# Fitting an antibody to a CHRD domain

A lone methionine sits among the histidines of this binding site, on strands bordered by proline-rich loops. The target is a CHRD domain-containing protein from Acetobacteraceae, and the binder is an antibody Fv. All structures and binding outcomes here are computed, not measured.

Target: MPLSGAQQVPPLQIPGGGTAKLTYDPSTRVVTWSITYSGLSSPVTMAHFHGPVPEGKNAPVVLWLTKRNELGPSPITGRATLTPAQAEQFTKGLWYVNVHTQDNPAGEIRGQVVWPKA

Starting antibody: VH: QVQLVESGGGLVKPGGSLRLSCVSSGFDSTNYLISWVRQAPGGGLEWVANIYGSDGLEYYVDSVKGRFTSSRDNTKNSLFLQLNSLRAEDTGIYYCTRENSSKNNWGQGTLVTVSS VL: DVVLTQSPLSLPVILGQPASISCRSSQSPPESLASLFMNWFQQRPGQSPRRLIYKASNRDSGVPERFSGSGSGTDFTLEISRVEAEDVGIYYCMQNLADSWTFGQGTKVEIK

This is the structural model for those sequences.
């Protein structure tokens, strides 16, 4: 799924972007992620899943994608086992990825989880 | 022009409460980290809190965790810091500041005095 | 838990002469990254703090060229090439990690 400044709320006009590649196993509720990005204004400071909200709204952090107090690597990779409530939100597309940078501490690029319809 | 203005300071007895305001103009505070920094009389700068506007992340120095909380009113571009269970060591000038790597702006501060 | 230690804590200076303030961090992020979080602030008597330097060596807008920052790893320096009367005040180093900020103790600069 694409990550862009235009998906921020309010939208940002910035040249950088990224891609989040997600996998999900419903039998184990394990999600994996690989987030790549380029052309950002400054180093990545944090990245998270946020929710639950539809596209166009802001929500609290639900899952950290980066380690605290370290600049985010490229790619940002990891895995987690979701609770049943989290899995319901995730599979309904109520989460988004937000990538924060030093120059855009509230977030620079964002993408709503677009997950399989069935 | 960018401006931050703190208010809500005053004299309060130990155990009391105050609500500080940080009103921003010339920028949308939801796009920035807003931080609170305090300074005791004759003392140095002490970080108090980092408040991230868009995702509700809040971080506090250990000495105020559980006593200080924040809220905001986006229609007034305002951030509030609720100071509860105040102690004498919380006395000082409280600043709010906007920070990113290329921009830094400070308010004039508001005085909090905690005294019997 | 980061501690920033400034040296000296009191710095009497002579107008027109150089001055130097050191800041040492108790912990190092990876050495290539440490400078990204180091900042220097000035507080003149009776005023709010003002950032001078960010990312260890970048002057903030409107900061005179006589101020410069340097350093990496755990050791950072603020230099004033030629001290002027308006440079009196307290100088702080500061590390701005996303989930916590740390200030040094401050260095009081006074004219001799």
């Amino acid at each position: 799924m694409p990550l862009s400044g235009a998906q921020q709320v309010p939208p940002l006009q910035i040249p950088g972007g990224g891609t989040a590649k997600l996998t999900y196993d419903p039998s184990t509720r394990v999600v994996t992620w690989s987030i790549t990005y380029s052309g950002l204004s400054s180093p990545v400071t944090m990245a998270h899943f946020h929710g639950p909200v539809p596209e166009g709204k802001n929500a609290p952090v639900v899952l950290w994608l980066t380690k605290r107090n370290e600049l985010g690597p490229s790619p940002i990779t990891g895995r987690a086992t979701l609770t049943p409530a989290q899995a319901e939100q995730f599979t309904k597309g109520l989460w988004y990825v937000n990538v924060h940078t030093q120059d855009n501490p509230a977030g620079e690029i964002r993408g709503q989880v677009v997950w399989p319809k069935a | 022009q960018v401006q931050l203005v703190e208010s809500g300071g005053g004299l309060v007895k130990p155990g009391g409460s105050l609500r500080l305001s940080c009103v921003s103009s010339g920028f949308d505070s939801t796009n920035y980290l807003i931080s609170w920094v305090r300074q005791a009389p004759g003392g140095g700068l002490e970080w108090v809190a980092n408040i991230y506007g868009s995702d509700g992340l809040e971080y506090y120095v250990d000495s105020v965790k559980g006593r200080f909380t924040s809220s905001r009113d986006n229609t007034k571009n305002s951030l509030f810091l609720q100071l509860n269970s105040l102690r004498a060591e919380d006395t000082g000038i409280y600043y709010c500041t906007r920070e990113n790597s290329s921009k830094n702006n400070w308010g004039q501060g508001t005085l909090v005095t905690v005294s019997s | 838990d980061v501690v920033l230690t400034q040296s000296p804590l009191s710095l009497p200076v002579i107008l027109g002469q150089p001055a130097s303030i050191s800041c040492r961090s108790s912990q190092s992020p990876p050495e290539s990254l440490a400078s990204l979080f180091m900042n220097w602030f000035q507080q003149r008597p009776g005023q709010s703090p003002r950032r001078l330097i960010y990312k260890a060596s970048n002057r903030d807008s409107g900061v005179p060229e006589r101020f410069s920052g340097s350093g990496s790893g755990t050791d950072f320096t603020l230099e004033i090439s030629r001290v002027e009367a308006e440079d009196v005040g307290i100088y702080y180093c500061m590390q701005n990690l996303a989930d916590s900020w740390t200030f040094g103790q401050g260095t009081k600069v006074e004219i001799k």

Numbering is sequential along each chain. Antibody residues are marked VH or VL, and unmarked residues belong to the target. Each variant is built on, and compared with, the best design so far.

## 1. VH 33, 55, 99 and VL 37

Problem: VH Leu33 packs on Pro105, which VH Glu99 grazes. VH Asp55 meets His50 and hydrogen-bonds to His100, while VL Phe37 contacts Leu71. Do methionine, asparagine, arginine and isoleucine in place of VH Leu33, VH Asp55, VH Glu99 and VL Phe37, respectively, improve affinity?

Solution: No, predicted affinity is poorer. The variant has no reliable pose, so contacts cannot explain why.

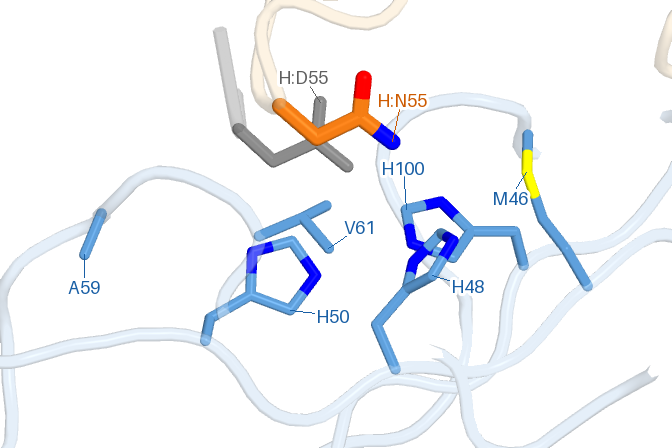
Asparagine in place of VH Asp55 near His50 and His100, with the old side chain gray, the new orange and the target blue. These views use one predicted model apiece and draw its polar contacts as dashes; the description keeps to bonds found in a majority of the models.

## 2. VH 54 and 101

Problem: VH Ser54 brushes Asn58 and Ala59, and VH Ser101 hydrogen-bonds to Asp103. Is a variant with proline and valine in their respective places worth synthesizing?

Solution: No, it is predicted to bind worse, and its placement is uncertain. Valine lacks serine's hydroxyl and proline restricts the backbone, so either could contribute.

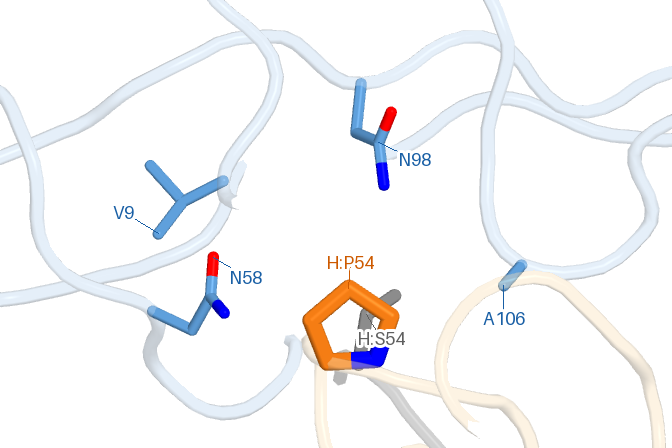
Proline in place of VH Ser54, near Asn58 and Ala106.

## 3. VH 52 and 59

Problem: In CDR-H2, VH Tyr52 rests on Met46 and Pro105, and VH Tyr59 on Trp64. Say we put phenylalanine at the first and tryptophan at the second. Gain, loss or no real change?

Solution: A predicted loss, with no dependable pose. Keeping both positions aromatic is apparently not enough.

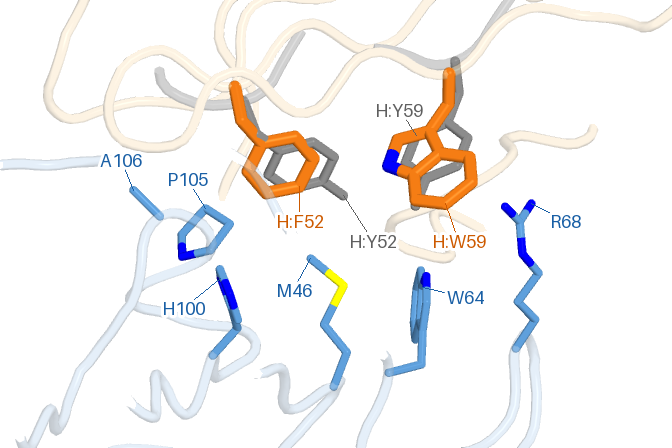
Phenylalanine and tryptophan in place of VH Tyr52 and VH Tyr59, with Met46, Trp64 and Pro105.

## 4. VH 101 and VL 55

Problem: VH Ser101 bonds to Asp103, and VL Lys55 skims Ser42, Gln102 and Asp103. Are tyrosine and glutamine in their respective places enhancing, neutral or detrimental?

Solution: Detrimental, in a prediction that leaves the pose unresolved. Added bulk or lost positive charge beside Asp103 might be responsible.

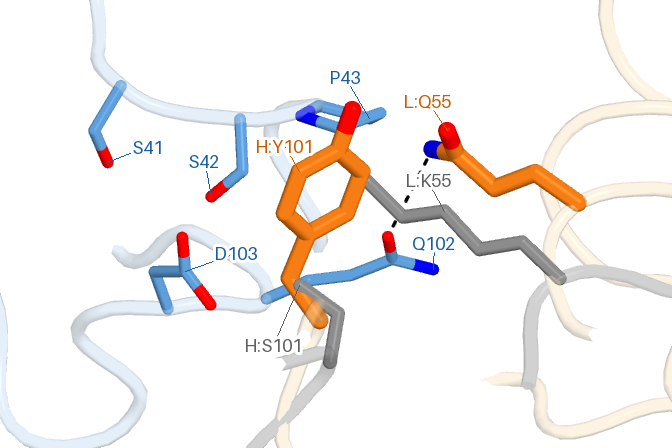
Tyrosine and glutamine in place of VH Ser101 and VL Lys55, near Gln102 and Asp103.

## 5. VH 101 and VL 33

Problem: Does aspartate in place of VH Ser101, the partner of Asp103, sacrifice binding when paired with tyrosine in place of VL Leu33, which contacts Leu71?

Solution: Yes, predicted strength drops. No trustworthy pose emerges, though the new aspartate could repel Asp103.

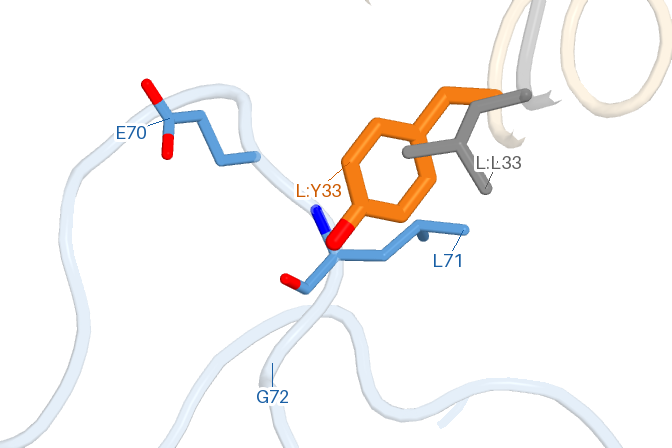
Tyrosine in place of VL Leu33 near Glu70 and Leu71, overlaid on the earlier design's pose.

## 6. VH 54, 99, 102 and VL 99

Problem: VH Ser54 grazes Asn58 and Ala59, VH Glu99 grazes Pro105, and VH Ser102 grazes Asp103. VL Asp99 hydrogen-bonds to Asn69. Do aspartate, asparagine, phenylalanine and asparagine, respectively, improve affinity?

Solution: No, computed affinity is poorer. With the docking uncertain, no single replacement can be blamed.

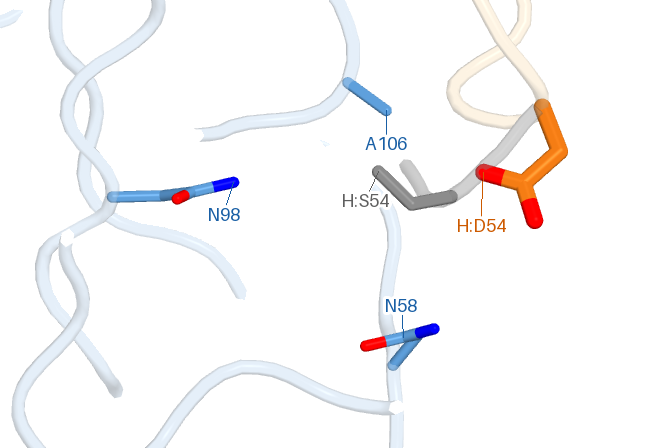
Aspartate in place of VH Ser54, near Asn58 and Asn98.

## 7. VH 52 and 54

Problem: Is leucine in place of VH Tyr52, which covers Met46 and Pro105, worth synthesizing alongside aspartate in place of VH Ser54, which skims Asn58 and Ala59?

Solution: Yes, it is predicted to bind better, and both replacements carry forward. Leucine keeps both contacts and aspartate only brushes Asn58, while VH Leu57 leaves Met46. A smaller hydrophobic side chain may fit these nonpolar partners well, but neither replacement is tested alone.

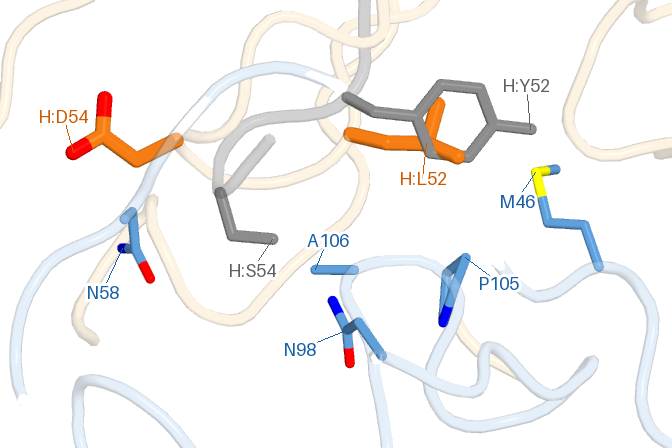
Leucine and aspartate in place of VH Tyr52 and VH Ser54, with Met46, Asn58 and Pro105.

## 8. VH 100 and VL 96

Problem: VH Asn100 now lightly touches Asp103 and Pro105, and VL Asn96 lightly touches Gln102. Say we substitute glutamine and aspartate, respectively. Gain, loss or no change?

Solution: A large predicted loss, without a credible pose. Extra negative charge near the loop bearing Asp103 is one possible cause.

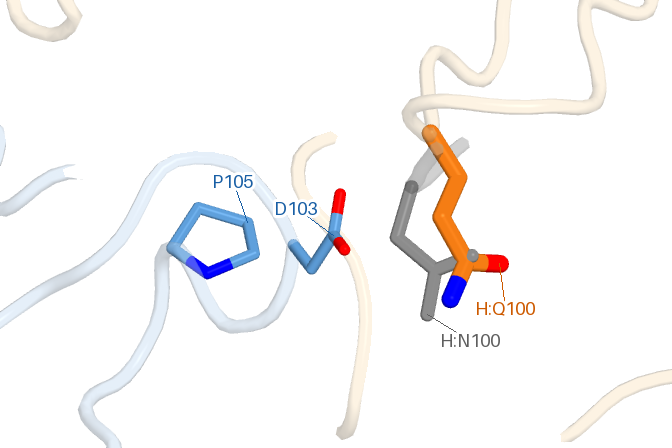
Glutamine in place of VH Asn100, beside Asp103 and Pro105.

## 9. VH 52, 100 and VL 31, 99

Problem: VH Leu52 packs on Met46 and Pro105, and VH Asn100 grazes Asp103 and Pro105. VL Glu31 has no steady partner, while VL Asp99 now forms a salt bridge with Arg68. How should we classify phenylalanine, glutamine, proline and glutamate in their respective places?

Solution: Strongly detrimental in the prediction. The complex is too uncertain to reveal a cause.

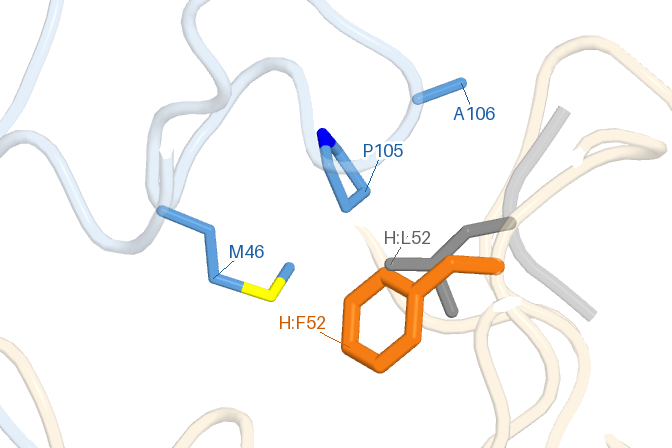
Phenylalanine in place of VH Leu52, with Met46 and Pro105.

## 10. VH 52, 99, 100 and VL 34

Problem: We again put phenylalanine in place of VH Leu52 and glutamine in place of VH Asn100, both beside Pro105. Isoleucines replace VH Glu99, which skims Pro105, and VL Ala34, which has no steady contact. Is binding sacrificed?

Solution: No, predicted strength is about the same, and the variant is set aside. Phenylalanine keeps Met46 and Pro105. Glutamine packs on Asp103 and Pro105 and hydrogen-bonds to the Asp103 backbone, while neither isoleucine engages steadily. Since phenylalanine and glutamine are tolerated here, the previous loss may stem from its VL replacements.

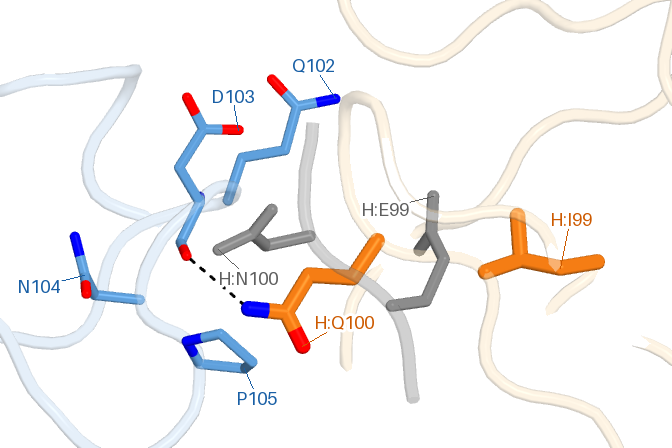
Glutamine and isoleucine in place of VH Asn100 and VH Glu99, near Asp103 and Pro105.

## 11. VH 31, 54, 55 and VL 37

Problem: VH Asn31 contacts Pro10, VH Asp55 contacts His50, and VL Phe37 spans Thr45, Leu71 and Gln102. Does valine in place of all three improve affinity, with serine in place of VH Asp54, which brushes Asn58?

Solution: No, predicted affinity is about equal, so nothing carries forward. VH Val31 meets Ala106, VH Val55 packs on His50 and His100, and the serine makes only glancing contacts. The smaller VL Val37 hardly reaches Leu71 and Gln102, so gains and losses may cancel.

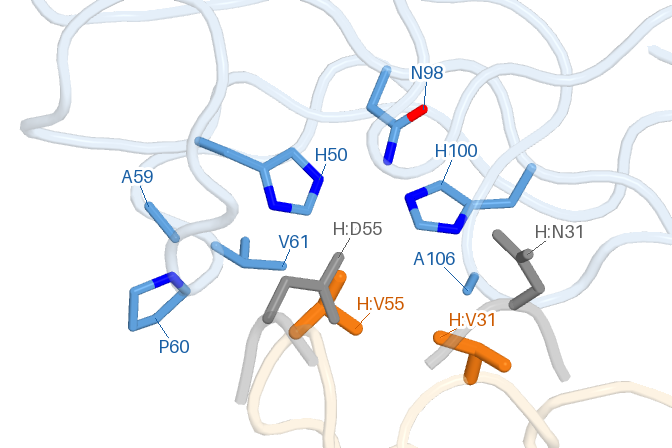
Valines in place of VH Asp55 and VH Asn31, with His50, His100 and Ala106.

## 12. VH 104 and VL 98

Problem: VH Asn104 has no steady contact, and VL Ala98 just reaches Met46. Are tyrosine and valine in their respective places worth synthesizing?

Solution: No, the variant is expected to bind worse. It lacks a convincing pose, and the cause remains open.

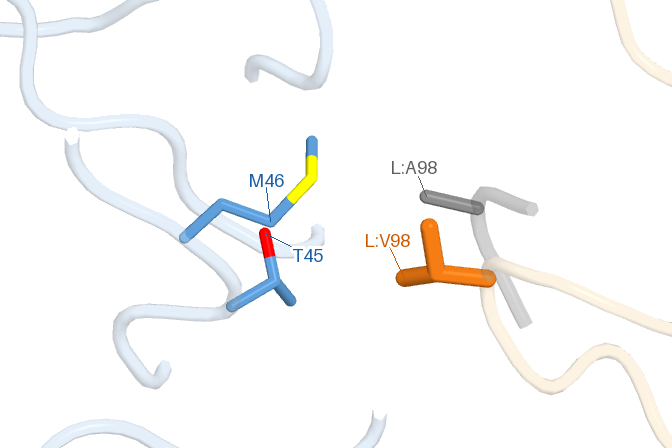
Valine in place of VL Ala98, beside Thr45 and Met46.

## 13. VH 57 and VL 36

Problem: VH Leu57 lies against His48 and Val61. VL Leu36 packs on Pro43, and its backbone hydrogen-bonds to Gln102. Say we substitute phenylalanine and isoleucine, respectively. Gain, loss or no change?

Solution: A large predicted loss, with no secure pose. Both positions stay hydrophobic, so shape may be the problem.

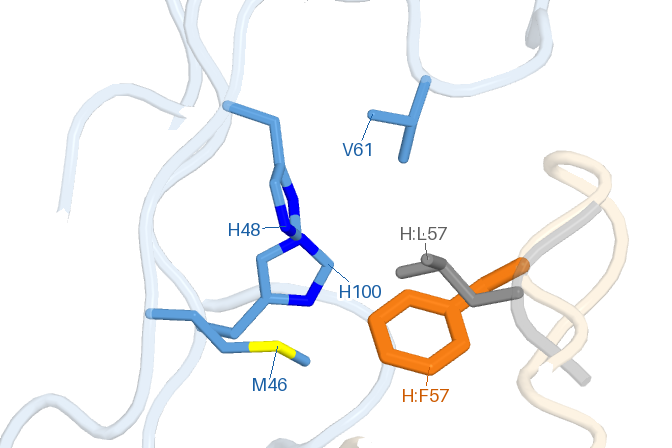
Phenylalanine in place of VH Leu57, near His48 and Val61.

## 14. VL 36 and 99

Problem: VL Leu36 engages Pro43 and Gln102, and VL Asp99 pairs with Arg68. Are tyrosine and phenylalanine in their respective places enhancing, neutral or detrimental?

Solution: Strongly enhancing in the prediction, and both carry forward. Tyrosine packs on Ser42 and Pro43, and phenylalanine on Asn69 and Glu70. VL Phe37 also gains Pro43, and VL Leu97 gains Leu71. Broad rings against these loops seem to outweigh the lost Gln102 bond and salt bridges to Arg68 and, from VL Lys55, Asp103. The two replacements share the credit.

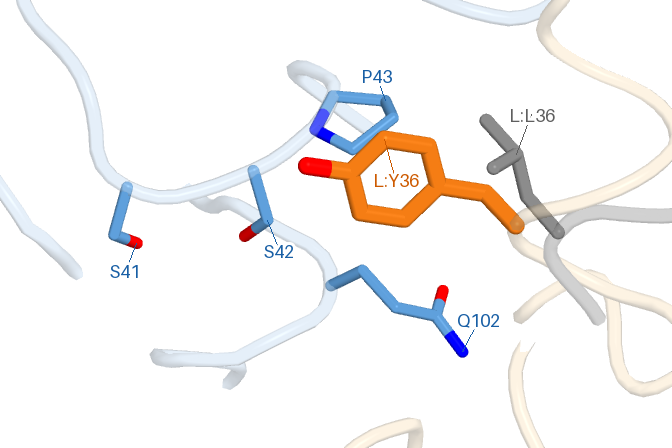
Tyrosine in place of VL Leu36, with Ser42, Pro43 and Gln102.

## 15. VH 59 and 101

Problem: VH Tyr59 now hydrogen-bonds to the Arg68 backbone, and VH Ser101 to Asp103. Do serine and aspartate in their respective places sacrifice binding?

Solution: Yes, predicted strength falls sharply, and the pose is unreliable. Serine lacks tyrosine's reach, and aspartate again risks repelling Asp103.

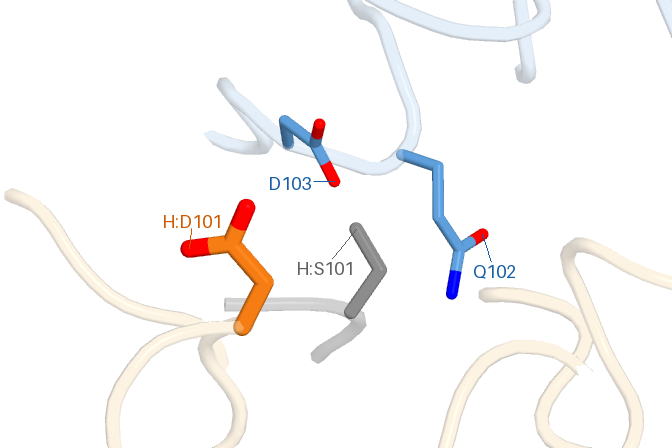
Aspartate in place of VH Ser101, near Gln102 and Asp103.

## 16. VH 30, 31, 100 and VL 98

Problem: VH Thr30 grazes Ala106, and VH Asn31 grazes Pro105 and Ala106. VH Asn100 hydrogen-bonds to the Gln102 backbone, and VL Ala98 contacts Thr45. Do glycine, tyrosine, glutamine and valine, respectively, improve affinity?

Solution: Yes, predicted affinity is better, and all four are kept. Glycine makes no steady contact, but tyrosine packs on Pro10, glutamine on Pro105, and valine on Thr45 and Met46. VH Asp54 gains a hydrogen bond to Asn58, while VH Ser101 loses its bond to Asp103. Added packing probably helps, although the glutamine and valine also appear in poorer variants, so context seems to matter.

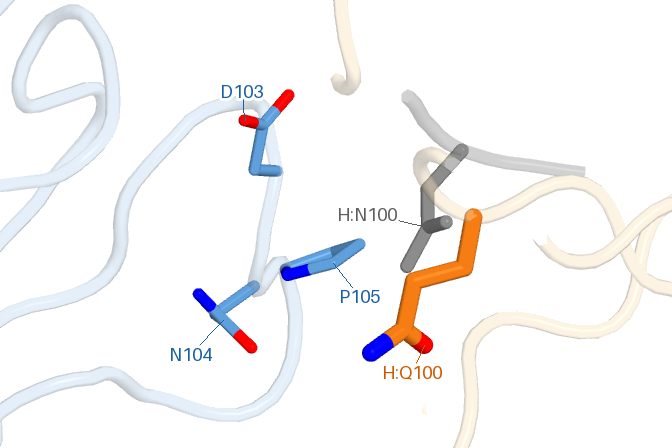
Glutamine in place of VH Asn100 near Asp103 and Pro105, with the old binder overlaid on the new pose.

## What the target wants

The best design overall combines variants 7, 14 and 16. It has a confidently modelled interface and far better predicted binding than the start.

Final antibody: VH: QVQLVESGGGLVKPGGSLRLSCVSSGFDSGYYLISWVRQAPGGGLEWVANILGDDGLEYYVDSVKGRFTSSRDNTKNSLFLQLNSLRAEDTGIYYCTREQSSKNNWGQGTLVTVSS VL: DVVLTQSPLSLPVILGQPASISCRSSQSPPESLASYFMNWFQQRPGQSPRRLIYKASNRDSGVPERFSGSGSGTDFTLEISRVEAEDVGIYYCMQNLVFSWTFGQGTKVEIK

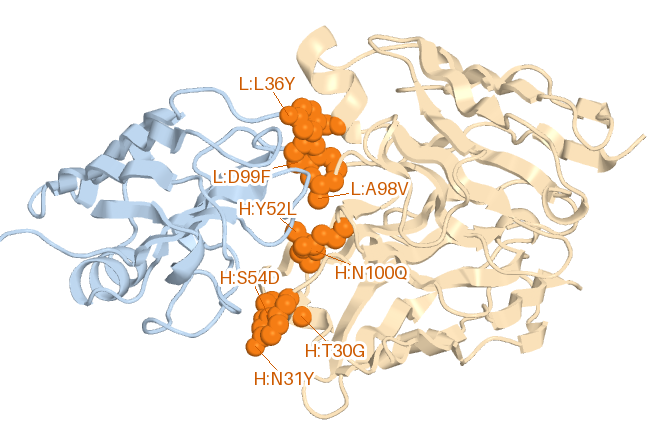
The final complex, with the target pale blue, the antibody pale orange and changed side chains as orange spheres.

The predictions favor covering the target's prolines and methionine with nonpolar surface. Aromatic rings suit VH 31 against Pro10, VL 36 and VL 37 against Pro43, and VL 99 against Asn69 and Glu70. Leucines at VH 33 and VH 52 join VH Gln100 on Pro105, while VH Leu57 and VL Val98 cover Met46.

Polar contacts complete the modelled interface: VH Asp54 with Asn58, VH Asp55 with His50 and the Val61 backbone, VL Asn96 with Gln102, and VL Lys55 in a restored salt bridge with Asp103.

The predictions also favor keeping a small serine at VH 101 and tyrosine at VH 59, since every variant replacing either fares worse. They discourage new negative charge near Asp103, and the pairing of phenylalanine at VH 57 with isoleucine at VL 36. Because every variant combines replacements, these preferences remain inferences.